The site on this four helix bundle protein from Bacteroidales posed a mixed chemical problem: its helices placed acidic and amide side chains directly beside exposed hydrophobic ones. A binder, here a 122-residue nanobody, had to cover nonpolar surface without leaving buried polar groups unpaired.

Target sequence: MASRRLLKKSIKNISSELFNDCVLLHCTHPEKTSRSEELMQEILLLNVEYVKRINHTGKGSERQFYRKLRKEFVEKAIALSKTISEA

Starting nanobody, numbered sequentially rather than by an antibody scheme: QVQLQESGGGLVQPGGSLRLSCAASGFTVSDYSMSWVRQAPGEGREWVSRISRFAGSTYYADSVKGRFTIARDNVKNTLYLLMDSLKSDDTAVYYCARIDVNIGRGFFSHYWGQGTQVTVSS

Predicted complex (target, then binder):
Amino acid sequence: MASRRLLKKSIKNISSELFNDCVLLHCTHPEKTSRSEELMQEILLLNVEYVKRINHTGKGSERQFYRKLRKEFVEKAIALSKTISEA
Amino acid sequence: QVQLQESGGGLVQPGGSLRLSCAASGFTVSDYSMSWVRQAPGEGREWVSRISRFAGSTYYADSVKGRFTIARDNVKNTLYLLMDSLKSDDTAVYYCARIDVNIGRGFFSHYWGQGTQVTVSS
Repeated sequence: MASRRLLKKSIKNISSELFNDCVLLHCTHPEKTSRSEELMQEILLLNVEYVKRINHTGKGSERQFYRKLRKEFVEKAIALSKTISEA
Repeated sequence: QVQLQESGGGLVQPGGSLRLSCAASGFTVSDYSMSWVRQAPGEGREWVSRISRFAGSTYYADSVKGRFTIARDNVKNTLYLLMDSLKSDDTAVYYCARIDVNIGRGFFSHYWGQGTQVTVSS
């Protein structure tokens, strides 16, 4: 079980890898600048949202909450990764 | 200051091999995600390969997978691209790139070398 700090670090690292892929798209395909900027924004919002939810965790069921939150984040990250690769 | 200097390009016959080097100064290559990008005459840039700062995972474009290998030498602070089974389609200027991402603040920076020419011709 990762601590709250480790979970936030994991989310931040995964979001940064997705962002890096968007930056590569942005730098190599100037015709796709609008799309890459849209995807960058989505990744930033995803990171902010999940860090915010971790910081405002209610008492009582933290382990179950963090497990559900991590699963949800990973599903969204996989979907974004696919979208970036197809852009 | 961040500097990237590519070398090792040249003229090679189809089926040949080359090793490109990217000497880095002003930073440690293992602390960053590093990439190779190429640009063929009259075309846009094409991403070739990336090595992640997280555990050194490597990634390749489908067009080079199985033929090219990205590596780094932390003692020499140098990024490499080992190219085997070269084809005419691999003819391009090859660039080394460092991309910094600050996900918390929502911005990025990128640094590029001047490139090294690879020509594959019969």

All structures and outcomes came from computational prediction, and none was measured. Each variant was made from, and compared with, the best design up to that point, called the parent sequence.

The first variant combined R50K in CDR2 with I99L in CDR3. R50 had formed salt bridges with target E17 and D21, while I99 lay against target N20, V23 and L24. The predicted outcome was a decline in binding. No reliable pose emerged, so neither conservative mutation could be singled out.

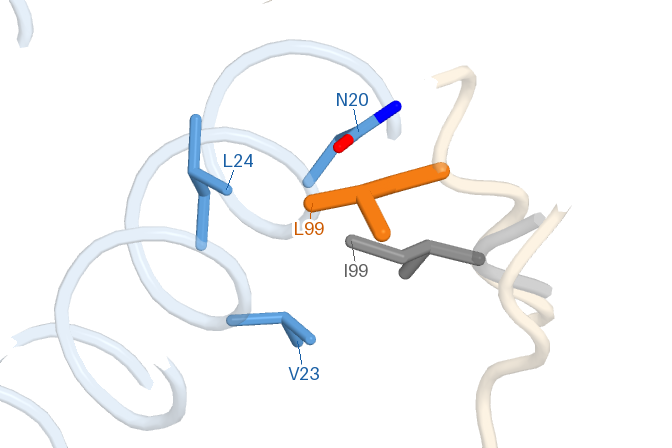
I99L beside target N20, V23 and L24, with the old side chain gray, the new one orange and target residues blue. Dashes in these pictures mark polar contacts in a single prediction; the text goes by what most predictions agree on, which may be fewer bonds.

F54L, F107Y and F108L replaced three phenylalanines: the first touched target N13 and E17, the second grazed F19, and the third covered F19, V23 and M40. According to the prediction, this variant bound worse than the parent sequence. Its placement was uncertain, though losing two rings may have reduced packing.

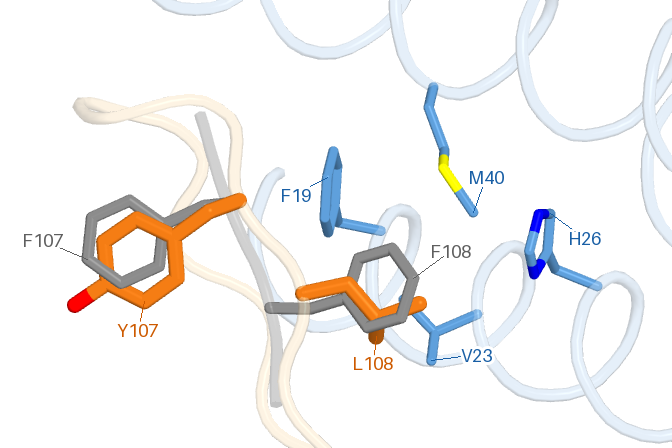
F108L and F107Y, overlaid on the parent pose, near target F19, V23, H26 and M40.

S33K, I99F and I103L altered a serine bordering target N20, the isoleucine over N20, V23 and L24, and another reaching target K12, S15, F19, L44 and N47. Carrying these mutations, the binder was predicted to bind less well. No dependable structure was available to explain why.

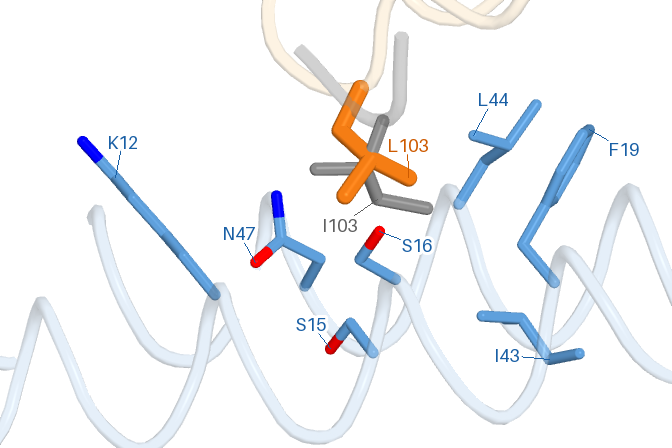
I103L among target K12, S15, F19, L44 and N47.

I103L was next combined with V101L and F108G. V101 had rested on target S16, F19 and N20, and all three original residues touched F19. The prediction suggested weaker binding. The new contacts were unresolved, but disturbed packing around target F19 was a plausible cause.

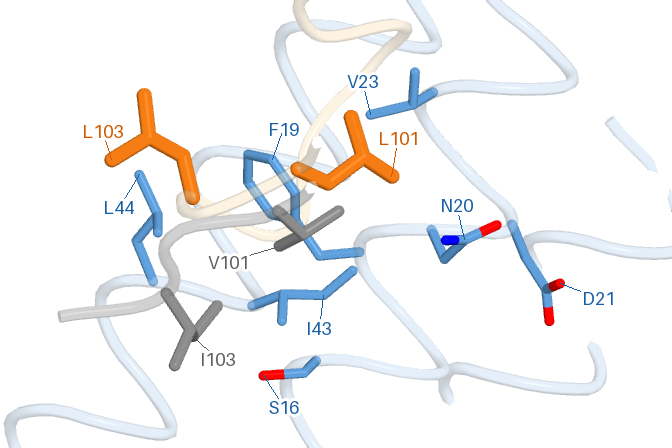
I103L and V101L, overlaid on the parent pose, near target S16, F19, N20 and L44.

S52Y and F108Y replaced a serine hydrogen-bonded to target E17 and the ring over target F19, V23 and M40. Per the model, they probably enhanced recognition, and both were carried forward. Y52 lay against target E17 and D21 and hydrogen-bonded to D21, while Y108 kept F19 and V23. Binder S33 and R50 gained hydrogen bonds to target E17 and N20, respectively. Tyrosine may have suited the acidic patch by offering both surface and a donor, although neither mutation was tested alone.

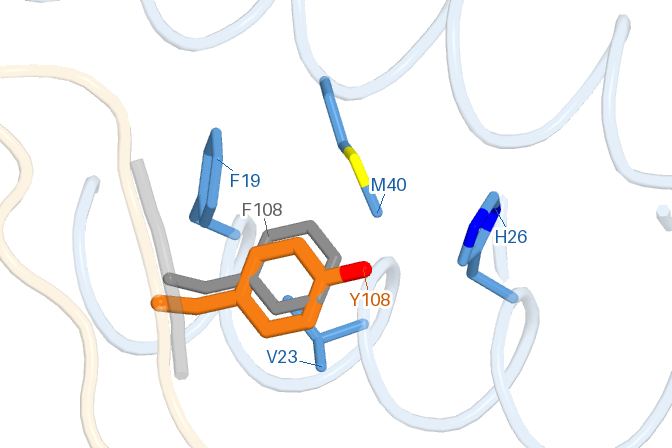
F108Y beside target F19, V23, H26 and M40.

G104V changed a CDR3 glycine that had no stable target contact. The predicted outcome was a large improvement, and this variant became the parent sequence. V104 only brushed target K12, but framework W47 added contact with target L25 and a hydrogen bond to T28, and binder R45 regained a hydrogen bond to the target C27 backbone. The branched side chain may have helped by restricting the loop.

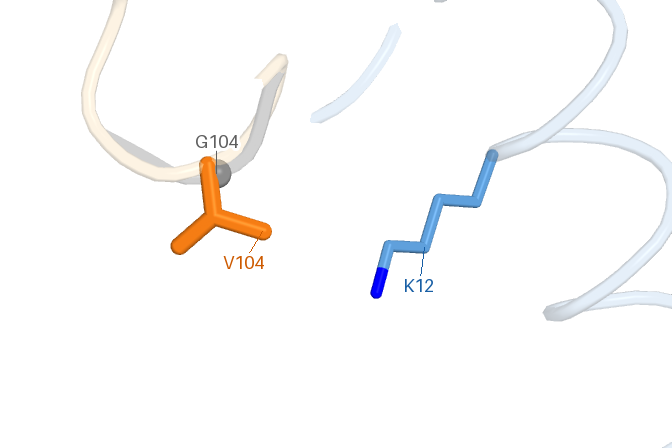
G104V beside target K12.

Y52N, F54L and I103T altered the rings spanning target N13, S16, E17 and D21, together with the isoleucine against target F19 and L44. This variant was predicted to bind far worse. It had no reliable pose, perhaps because smaller side chains thinned the packing of two loops at once.

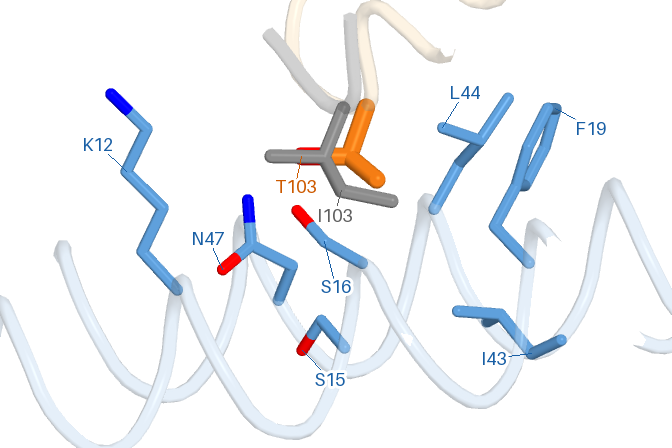
I103T among target K12, S15, F19, L44 and N47.

In CDR1, S33Q and S35M enlarged serines that skimmed target N20 and L24, respectively. Carrying both, the binder was expected to bind much less well. The longer side chains still made only marginal contact, and the framework contacts gained with G104V disappeared, suggesting that the added bulk disturbed the binder's seating.

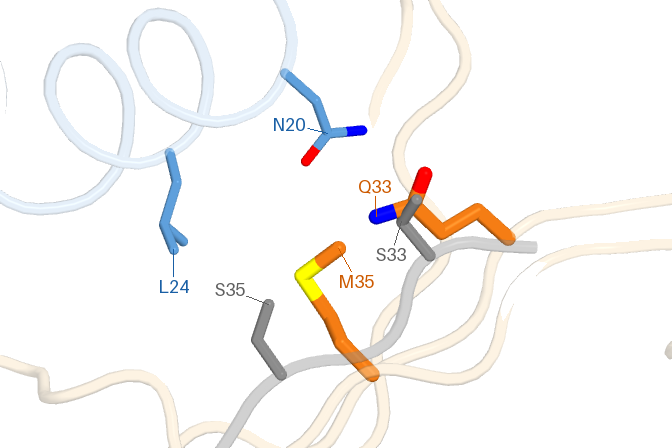
S33Q and S35M near target N20 and L24.

I99L was then paired with Y108F. In the parent sequence, I99 covered target N20, V23 and L24, while Y108 now touched target F19, V23 and M40 and hydrogen-bonded to H26. The pair rendered modelled binding far weaker. L99 kept only a backbone hydrogen bond to N20, F108 lost H26 and M40, and the same framework contacts vanished. Either isoleucine's shape or tyrosine's hydroxyl could have mattered.

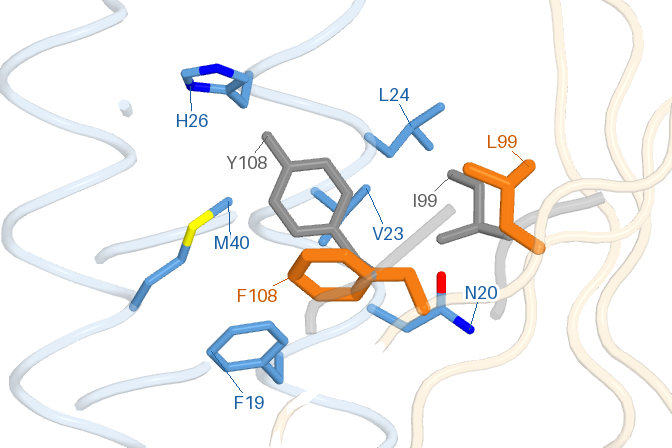
Y108F and I99L beside target F19, N20, V23, L24, H26 and M40.

Y52G, S57G and Y108A truncated the tyrosine on target E17 and D21, a serine grazing E17, and the tyrosine over target F19 and V23. Per the model, recognition was probably severely impaired. No trustworthy pose remained, consistent with the removal of two broad contact surfaces.

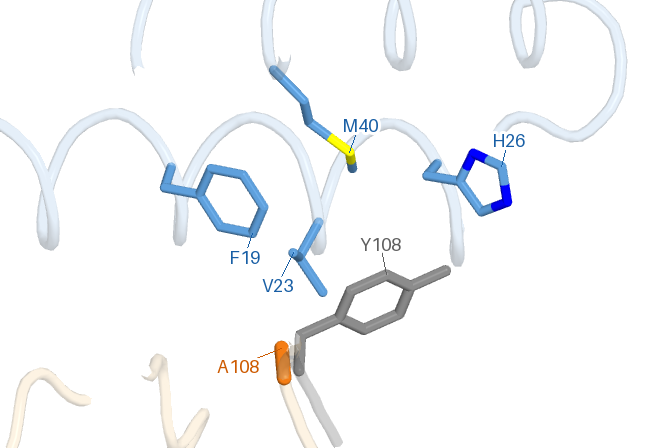
Y108A beside target F19, V23, H26 and M40.

Y52S, V104E and Y108P changed the same two tyrosines and the valine near target K12. The computed outcome was a steep decline. The complex was too uncertain to show whether glutamate reached K12; ring loss and proline's backbone constraint were both possible causes.

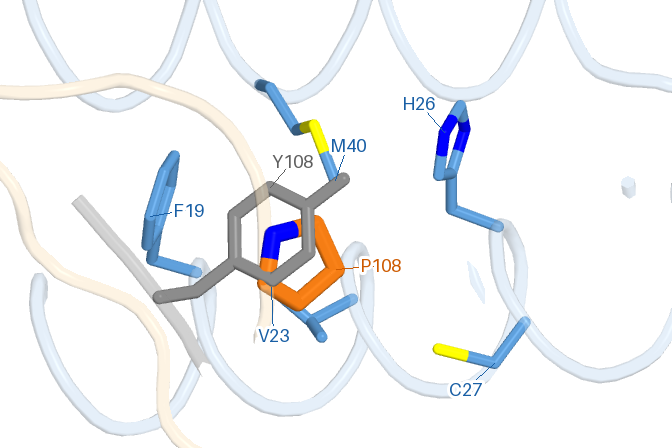
Y108P, overlaid on the parent pose, near target F19, V23, H26 and M40.

R50K and Y108I replaced the arginine engaging target N20, D21 and L24 and the tyrosine spanning target F19, V23, H26 and M40. According to the prediction, the variant bound far worse. K50 kept those partners and added a salt bridge to target E17, whereas I108 retained only V23, and binder W47 lost its hydrogen bond to target T28. The missing ring seemed the likelier cause, although lysine could not be cleared.

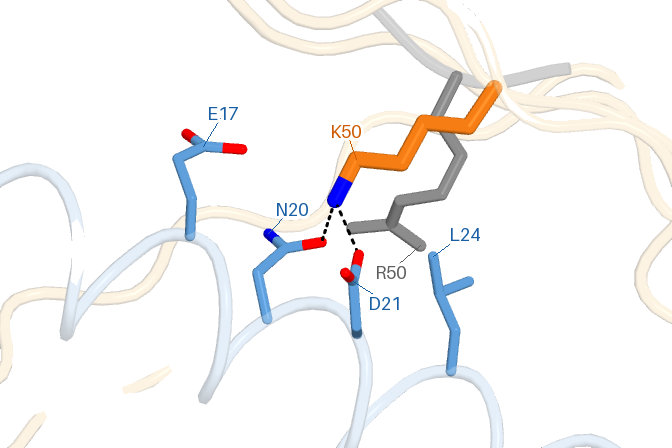
R50K beside target E17, N20, D21 and L24.

I103S alone changed the residue contacting target K12, S15, S16, F19, L44 and N47. With serine there, predicted binding was much poorer than for the parent sequence. No pose could be assigned with confidence; a small polar group probably could not fill this space between helices.

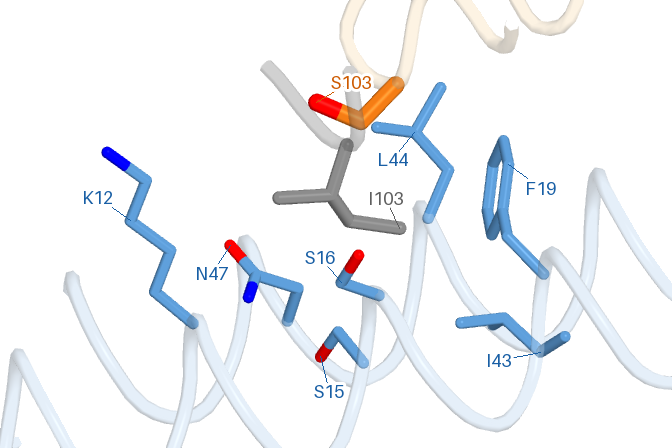
I103S among target K12, S15, S16, F19, L44 and N47.

A55M, I103V and F107V altered an alanine without lasting contact, that same isoleucine, and a ring at the edge of target F19. The prediction suggested stronger binding, and all three were retained. M55 reached target E17, V103 kept every partner except K12, which binder V104 now covered, and V107 remained peripheral. Binder Y108 lost target H26 and M40. The added methionine contact or a resettled CDR3 may have outweighed those losses.

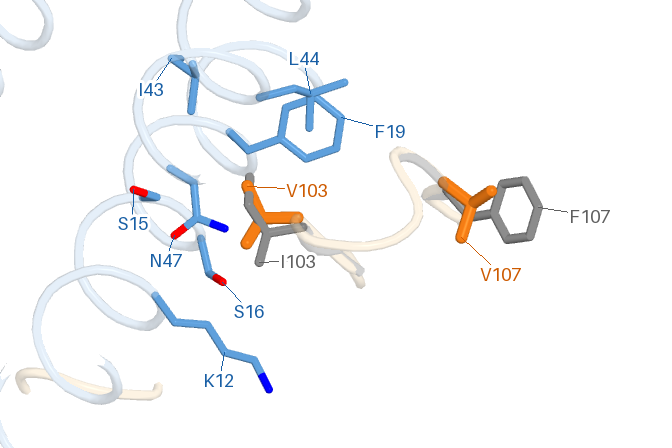
I103V and F107V near target K12, S15, F19, L44 and N47.

R50H replaced the arginine that paired with target D21, hydrogen-bonded to N20 and lay on L24. Per the model, it probably impaired recognition severely. H50 touched only L24, the pose shifted, and binder V37 and R45 left target T28. The shorter, mostly neutral histidine apparently could not supply arginine's polar contacts.

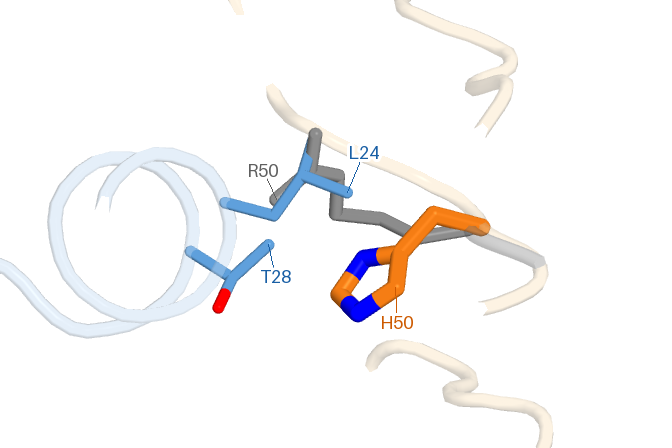
R50H near target L24 and T28, with the parent overlaid on the variant's pose.

R50H was also combined with Y52R and I99W, at positions that together covered target E17, N20, D21, V23 and L24. The predicted result was a decline. H50 hydrogen-bonded to N20, R52 formed a salt bridge with D21, and W99 kept isoleucine's packing partners, but binder V37 and R45 again left target T28. Restoring a charge beside D21 may explain why the loss was milder than with R50H alone.

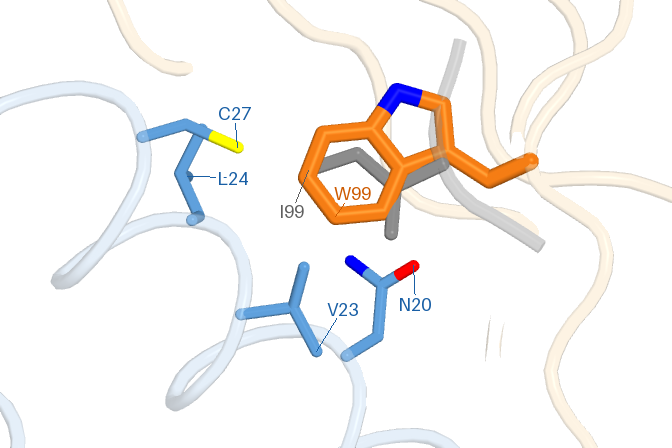
I99W beside target N20, V23, L24 and C27.

R50S and Y108F changed the arginine on target N20, D21 and L24 and the tyrosine on target F19 and V23. The variant was computed to bind far worse than the parent sequence. F108 added target H26 and M40, yet S50 merely grazed L24, pointing to the lost arginine as the likelier cause.

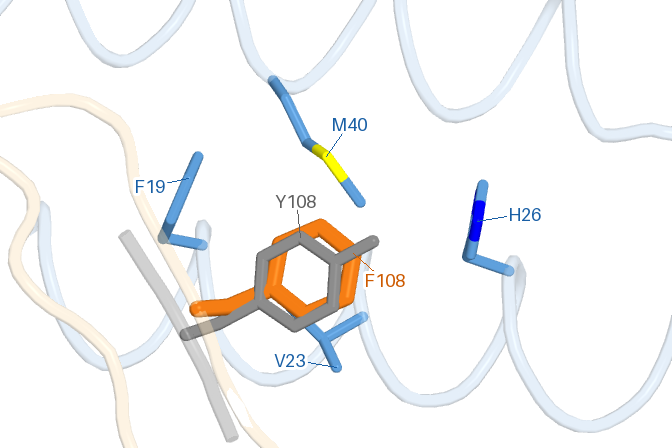
Y108F beside target F19, V23, H26 and M40.

V101P replaced the valine seated on target S16, F19 and N20. Carrying proline, the binder was predicted to bind far more weakly. P101 scarcely reached S16 and N20, lost F19, and the pose shifted, possibly because proline reshaped CDR3.

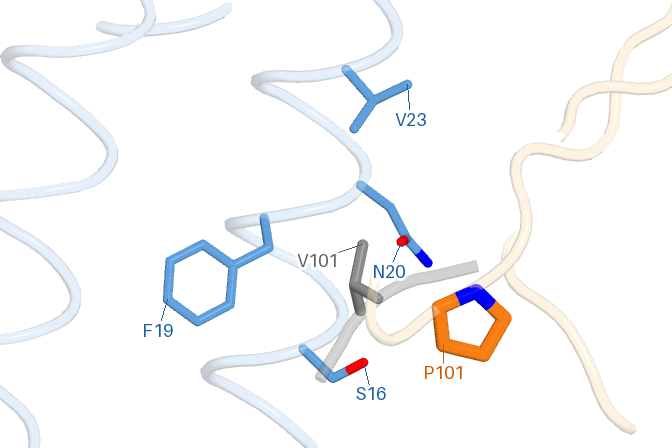
V101P beside target S16, F19, N20 and V23.

The best design carried S52Y, A55M, I103V, G104V, F107V and F108Y. Its interface was modelled with confidence, and its predicted binding was far better than that of the starting nanobody.

Final sequence: QVQLQESGGGLVQPGGSLRLSCAASGFTVSDYSMSWVRQAPGEGREWVSRIYRFMGSTYYADSVKGRFTIARDNVKNTLYLLMDSLKSDDTAVYYCARIDVNVVRGVYSHYWGQGTQVTVSS

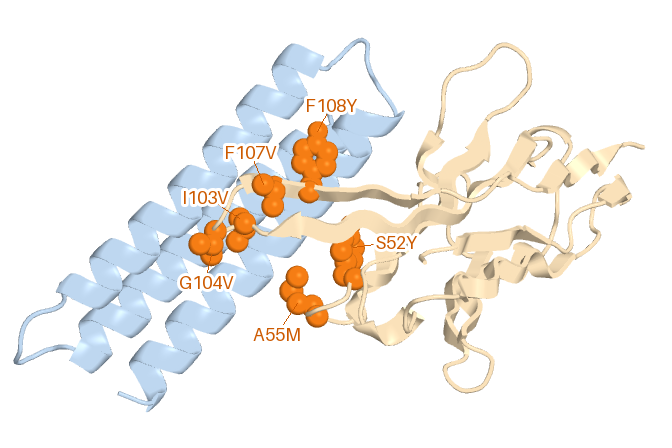
The final complex, with the target pale blue, the binder pale orange and side chains differing from the start as orange spheres.

Overall, the predictions favored a binder that met target E17, N20 and D21 with arginine at position 50 and tyrosine at 52, flanked by F54 and M55. Over target F19, V23, L24 and L44, they favored branched hydrophobic residues (I99, V101, and valine or isoleucine at 103) and an aromatic ring at 108, although several of these preferences rested on combined mutations. Valine was strongly preferred to glycine at 104, and framework V37, R45 and W47 held the region around target T28. The predictions argued against replacing binder R50, placing a small polar residue at 103, putting proline at 101, removing the rings at 52 and 108, or enlarging S33 and S35 together.